The target is the bacterial RNA polymerase subunit sigma-70, or a portion of it. The site is largely helical, with nonpolar side chains set among charged ones and a loop alongside.

Target sequence: MTPQEFNIVVSKLRPRLINFASGFVKDGASTADDMVQEAIIKLWKSNELQEIRNPEALTMHILKNVCLDYLKLKKNNMDSLNPNFHIYTDSDPLVAVEHKDELCSINSYLSILPHDQMIAVRLRDIMGYEMDEIAKILGTSEGNVRTLLSRARQRLREKLLANGKDRRS

The binder is a nanobody, numbered sequentially along its chain.

Starting sequence: QVKLEESGGGLVQAGGSLRLSCAASGSTLRSYVMGWFRQAPGKEREFVADILSLFRLIYYADSVKGRFTIYRDNYKNTVYLQMNSLKPEDTAVYYCNARRLGSRPDYWGQGTQVTVSS

Predicted starting complex, target first:
Amino acid sequence: MTPQEFNIVVSKLRPRLINFASGFVKDGASTADDMVQEAIIKLWKSNELQEIRNPEALTMHILKNVCLDYLKLKKNNMDSLNPNFHIYTDSDPLVAVEHKDELCSINSYLSILPHDQMIAVRLRDIMGYEMDEIAKILGTSEGNVRTLLSRARQRLREKLLANGKDRRS
Amino acid sequence: QVKLEESGGGLVQAGGSLRLSCAASGSTLRSYVMGWFRQAPGKEREFVADILSLFRLIYYADSVKGRFTIYRDNYKNTVYLQMNSLKPEDTAVYYCNARRLGSRPDYWGQGTQVTVSS
């Protein structure tokens, strides 16, 4: 891709990249923006070395790995972290509160999953990717994607939904 | 604040069908566990079905499996309970419920009466 073509592609992808990266951070959009920028830089380096046939899948694959690396660094540095405290200055407080509550709930639900299952569910159920696209992004088979989703949904059902045997008996 | 309004109850003969609706206002229900409970006179409120449509999760009480179907309309802020092959023991007030993970209180509708006659 030429630099102009690259900028057009990246501009179209950026909202989805931010959406994905936002699921990996507690403390705000600035860290998500940094991870997306790192993925875009890596995409440009790949564009200089080879023809890119599927820019969206490759960028999402790169971003997934950037986000997983961030989680590894965060785990190593968790000894004395403060709780996240943020002052919110949205001009429509009711709409901002409702949107934040939904995002917090989604992230809380997904936090009970192993990272590979969480990523698969996010791509499928939050972001709407099809099975073949998810397989390309994860670098795996559609069969493995189905297994990841099945295991994730079983775990979510067990933790989130009523079960007469588990909760009532 | 979430407000729930049930409709679709009524009188039906055994073997008949009804569809209950639960319309919500005040928030989108995508991330809520939506459910139906029922209470017959002199009995404790019992679970019927719930759905978390965000992750395509559904669960039914054993007494209604195969007869009842819970689903959500993607374009409406509404959850439905399709009740088929109704029996006299299905007679109850049916309540819609919405809940999320955490310490937040549940939201409840006012209830809709379902009466199944023989």

Initially, CDR1 hydrogen-bonds to target E98, E102, Y109 and D125, CDR2 covers the nonpolar surface around target I106, L156 and L161, and CDR3 reaches target D101, S105, Y109 and L160. All structures and binding effects here are computed, not measured. Every replacement is in the binder, and each design is built on and compared with the best design so far.

A quick check on D50K/L54K/R56Q: predicted gain, loss, or wash?

Result: A large loss. In CDR2, D50 touched target L161 and hydrogen-bonded to the A162 backbone, L54 lay against target I106 and I126, and R56 sat near target R124 and R153. The variant cannot be placed reliably. Two lysines facing nonpolar surface plausibly cost more than any relief of repulsion between arginines.

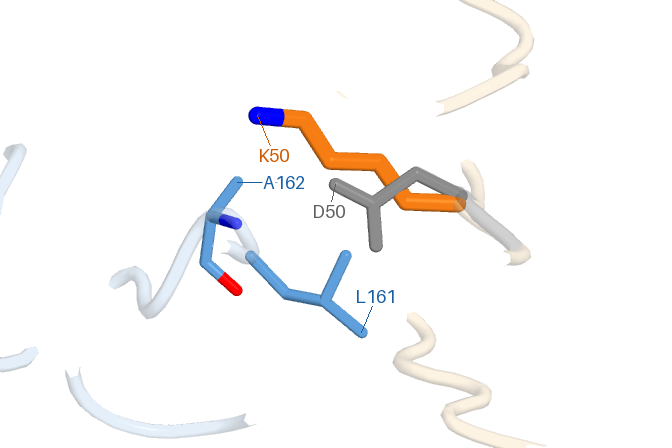
D50K near target L161 and A162, overlaid on the earlier pose, with the old side chain gray, the new one orange and target residues blue. The close-ups each come from a single predicted structure, whose polar contacts are dashed; the description keeps to bonds found in a majority of the models.

What is the predicted effect of S31A/G102N on binding?

Result: Positive, and both replacements carry forward. In CDR1, A31 keeps the hydrogen bond to target Y109, which uses the backbone and needs no serine hydroxyl. In CDR3, N102 grazes target S108, where glycine had no steady contact. Binder R99 gains target N163 and R167, but other contacts fade, so the cause is unclear.

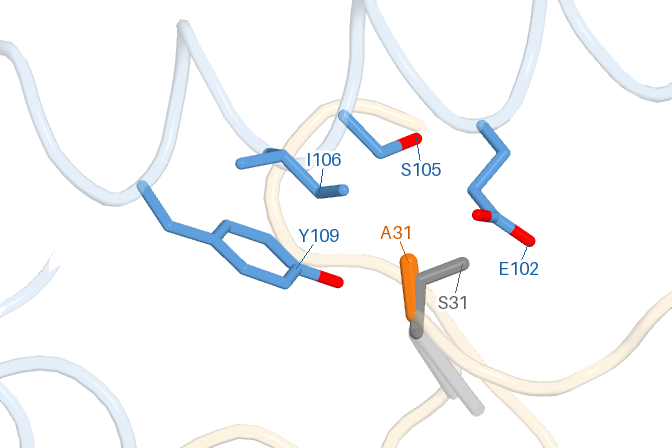
S31A with target E102, S105, I106 and Y109.

In which direction does T28N/R99Y push predicted binding?

Result: Nowhere much, so neither is kept. Position 28 in CDR1 trades a hydrogen bond to target E98 for one to E102. In CDR3, Y99 still touches target R167, shedding both arginine's charge repulsion there and its hydrogen bond to N163. These changes may cancel.

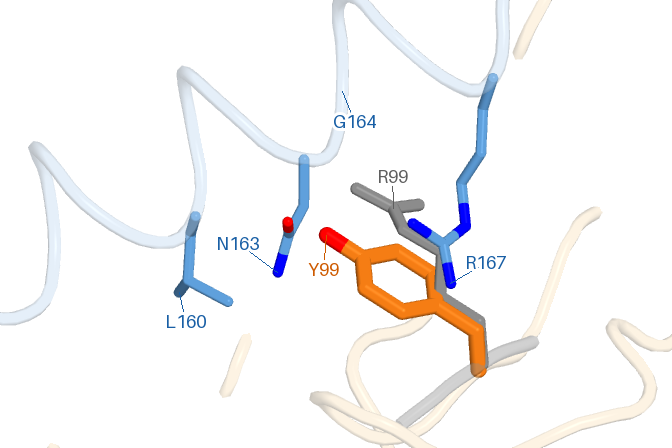
R99Y with target L160, N163 and R167.

Is predicted binding gained or reduced with A31M/F55E/R56Q?

Result: Sharply reduced, with no dependable placement of the binder. F55 in CDR2 filled a pocket lined by target Y109, L110, V121, D125, I126 and L156, and glutamate would bury a charge there, near an aspartate. Q56 also forfeits the salt bridge that R56 now makes with target D125, while M31 adds bulk near Y109. Any of these could contribute.

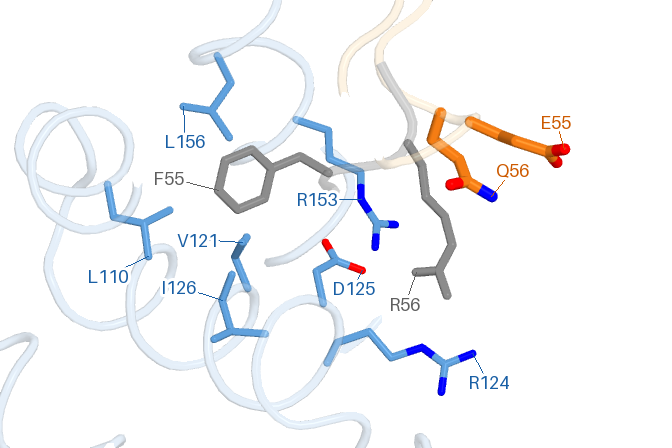
F55E/R56Q overlaid on the earlier pose, with target L110, V121, D125, I126 and R153.

Judge R30Y/Y59F/L101W: does predicted binding drop?

Result: Yes, it drops. In CDR1, Y30 only brushes target E102, with which arginine formed a salt bridge. F59 in CDR2 keeps target L161 and adds R157. W101 in CDR3 gains target S108 and I112 but gives up L160 and N163. The lost charge pair may outweigh the new contacts.

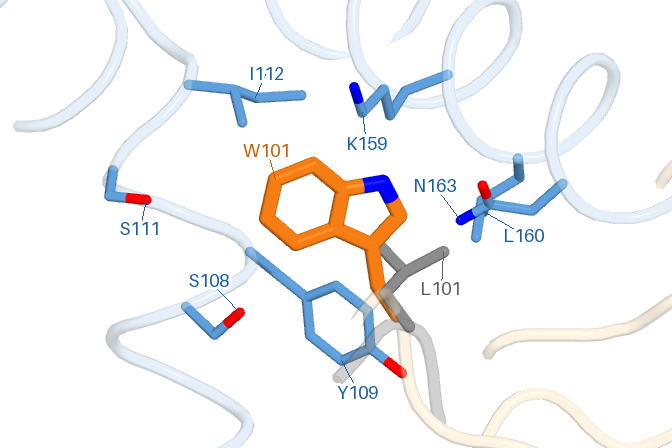
L101W with target S108, Y109, I112, K159 and L160.

Is L54I/F55I/L101V a predicted gain, loss, or wash?

Result: A loss, and the binder's position becomes uncertain. Binder L54 contacted target I106 and I126, F55 occupied its pocket, and L101 lay along target Y109 and L160. All three stay nonpolar, so shape is the likelier issue: isoleucine may not fill the space of a phenyl ring.

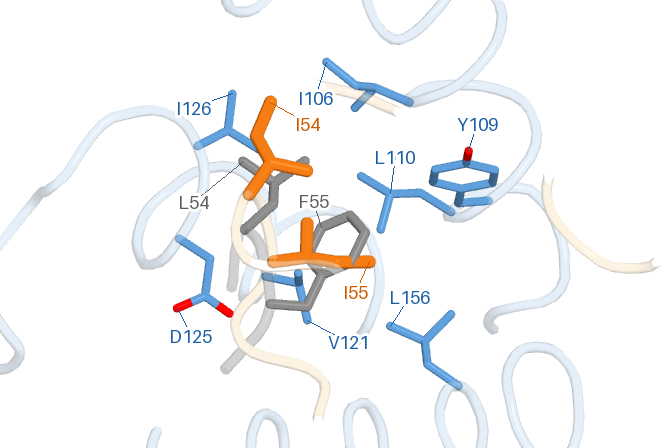
F55I/L54I with target I106, Y109, L110, V121, I126 and L156.

What is the expected effect of A31T/L54V/R99K on binding?

Result: Positive, and all three are retained. T31 preserves the backbone bond to target Y109 and adds contacts with E102, S105 and I106. V54 keeps target I106 but loses I126, while K99 gives up the bond to target N163 and only skims its neighbors. Threonine's small, partly polar branch plausibly suits this mixed surface, though its share is not isolated.

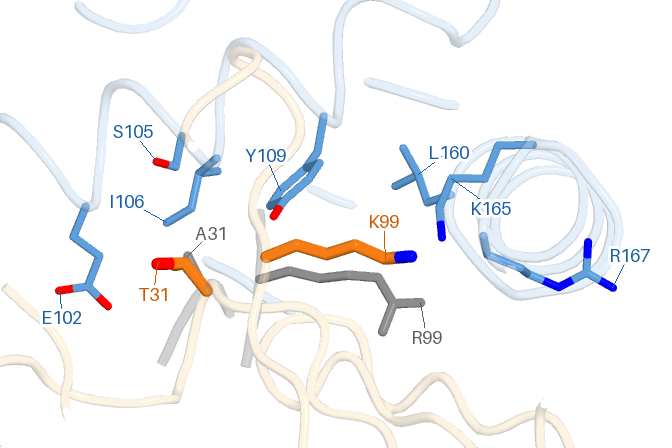
A31T/R99K with target E102, S105, I106, Y109, K165 and R167.

Which way does R30L/V33Y move predicted binding?

Result: Steeply downward, and no trustworthy arrangement emerges. Leucine cannot reproduce the salt bridge from binder R30 to target E102. V33, also in CDR1, rested against target L161, where tyrosine may be too large.

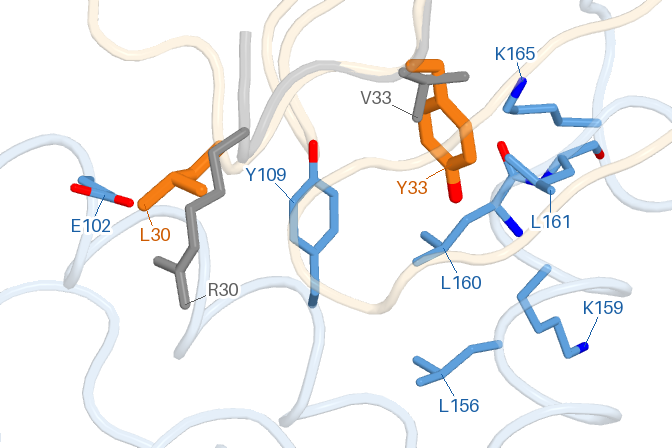
V33Y/R30L overlaid on the earlier pose, with target E102, Y109, L160 and L161.

With V33I/I58T/L101V, is predicted binding gained or reduced?

Result: Gained, and these join the best design so far. I33 extends from target L161 to L160, just as the shorter V101 releases L160 and keeps Y109. In CDR2, T58 forms a backbone hydrogen bond with target R157, which isoleucine scarcely reached. One extra carbon at 33 may fill a gap. The presence of V101 here suggests that it was not the main trouble in L54I/F55I/L101V.

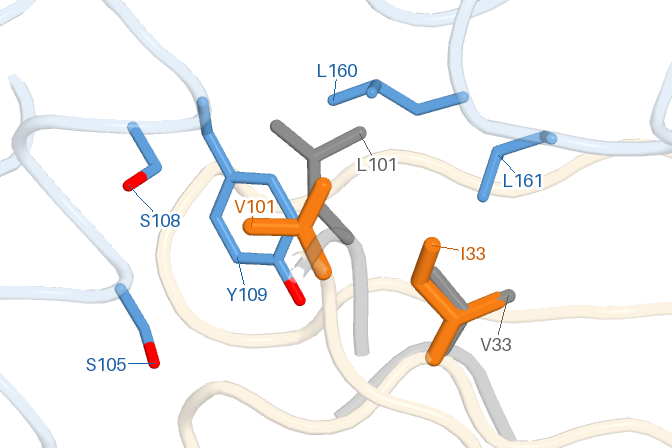
L101V/V33I with target Y109, L160 and L161.

Consider L57Q/Y59F/R100H: does predicted binding fall?

Result: Yes, a long way. L57 in CDR2 contacted target R153, L156 and R157, but Q57 retains only R153. F59 keeps target R157 and loses L161 and A162. H100 in CDR3 preserves arginine's contact and hydrogen bond with target S105. The thinning of nonpolar contact under CDR2 is the likelier explanation.

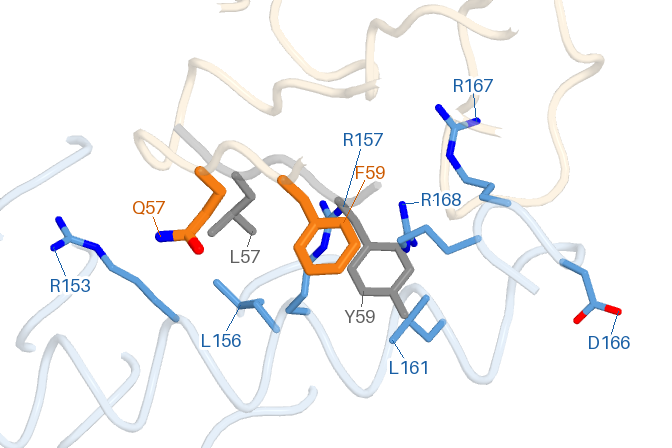
L57Q/Y59F with target R153, L156, R157 and L161.

What about D50I/V101W: predicted gain, loss, or wash?

Result: A large loss. Position 50 shifts from target L161 to L160, and binder I33 also loses L161. W101 keeps target Y109 and adds K159 and N163. The larger side chains may nudge the binder away from L161, a cost that new contacts apparently fail to repay.

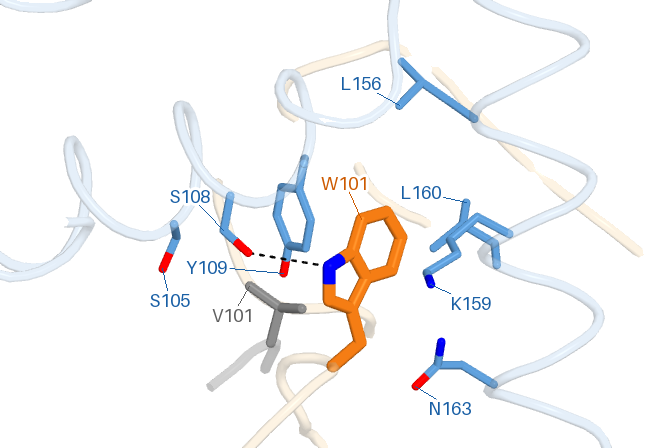
V101W with target Y109, K159, L160 and N163.

What effect is M34V/L57V predicted to have on binding?

Result: Positive, and both are adopted. Position 34 in CDR1 has no steady target contact before or after. V57 keeps target R153 and exchanges L156 and R157 for L161. Binder F55 gains a backbone hydrogen bond with target R153, although R30 loses its salt bridge to E102. The smaller valine may let CDR2 settle differently, but M34V could also act indirectly.

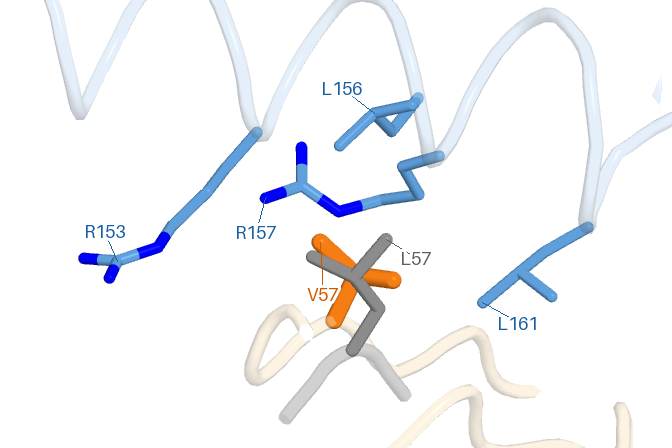
L57V with target R153, L156, R157 and L161.

Where does V57L/K99R take predicted binding?

Result: It stays roughly put, and the best design so far stands. L57 recovers target L156 and R157 but leaves L161, and binder F55 loses its bond to R153. Whereas K99 sat near the like-charged target K165, R99 hydrogen-bonds to the L160 backbone and touches N163. Either the effects offset each other or both are small.

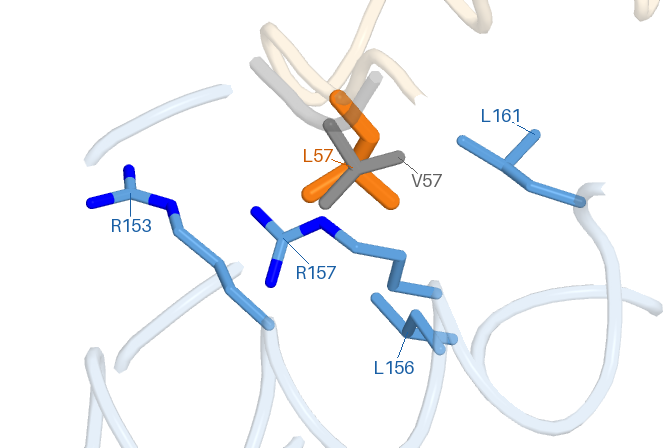
V57L with target R153, L156, R157 and L161.

Does D50W/V57Q/N102M raise or reduce predicted binding?

Result: It reduces it greatly, leaving the binder's placement unresolved. Binder D50 and V57 both touched target L161, and now one is far bulkier and the other polar, which could spoil that fit. N102 only brushed target C104 and S105, so its old contacts explain little.

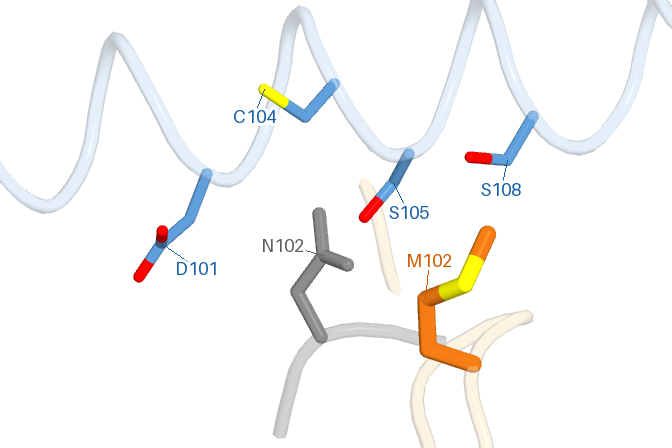
N102M overlaid on the earlier pose, with target D101, C104, S105 and S108.

Judge V54K/K99W: does predicted binding drop?

Result: Yes, heavily, with no credible geometry for the complex. V54 made only light contact with target D125 and I126, and K99 lay near target K165. Lysine at 54 has appeared in an earlier large loss, while tyrosine at 99 seemed tolerated. That casts suspicion on a charge beside the nonpolar pocket, without clearing tryptophan.

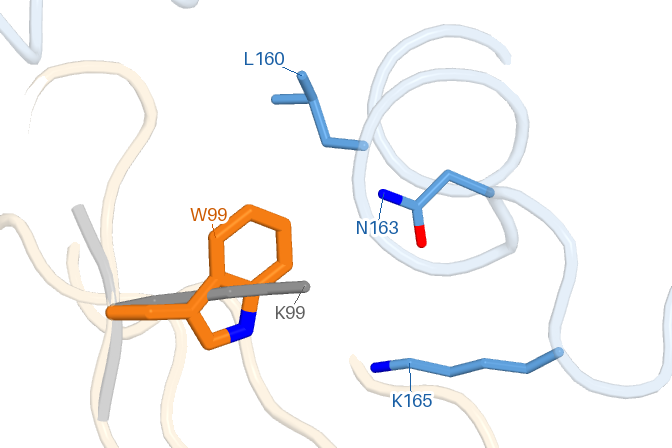
K99W overlaid on the earlier pose, with target L160, N163 and K165.

The best design overall carries S31T/V33I/M34V/L54V/L57V/I58T/R99K/L101V/G102N. It is predicted to bind far better than the start, and its interface is modelled with confidence.

Final sequence: QVKLEESGGGLVQAGGSLRLSCAASGSTLRTYIVGWFRQAPGKEREFVADILSVFRVTYYADSVKGRFTIYRDNYKNTVYLQMNSLKPEDTAVYYCNAKRVNSRPDYWGQGTQVTVSS

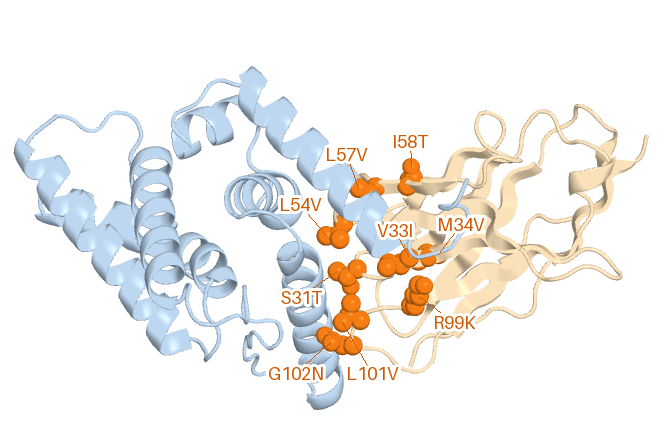
The final complex, with the target pale blue, the binder pale orange and side chains that differ from the start as orange spheres.

What, then, does this target want? The predictions favor an aromatic anchor, binder F55, in the pocket of target Y109, L110, V121, I126 and L156. Around it they favor modest aliphatic side chains: isoleucine at 33 against target L160 and L161, valine or leucine at 54 and 57, and valine at 101 against target Y109. Binder T31 meets target I106, while D50 and Y59 help cover target L161.

At the polar rim, the favored design keeps arginine at 30 and 56 for target D125, and at 100 for target E98 and S105. Binder positions 31, 55 and 58 supply backbone hydrogen bonds. Position 99 appears more forgiving.

The predictions disfavor designs with lysine at 54, glutamate or isoleucine at 55, glutamine at 56 or 57, phenylalanine at 59, aromatic bulk at 33 or 101, or any of the tested replacements of R30 or D50. Because these replacements came in groups, each preference remains an inference.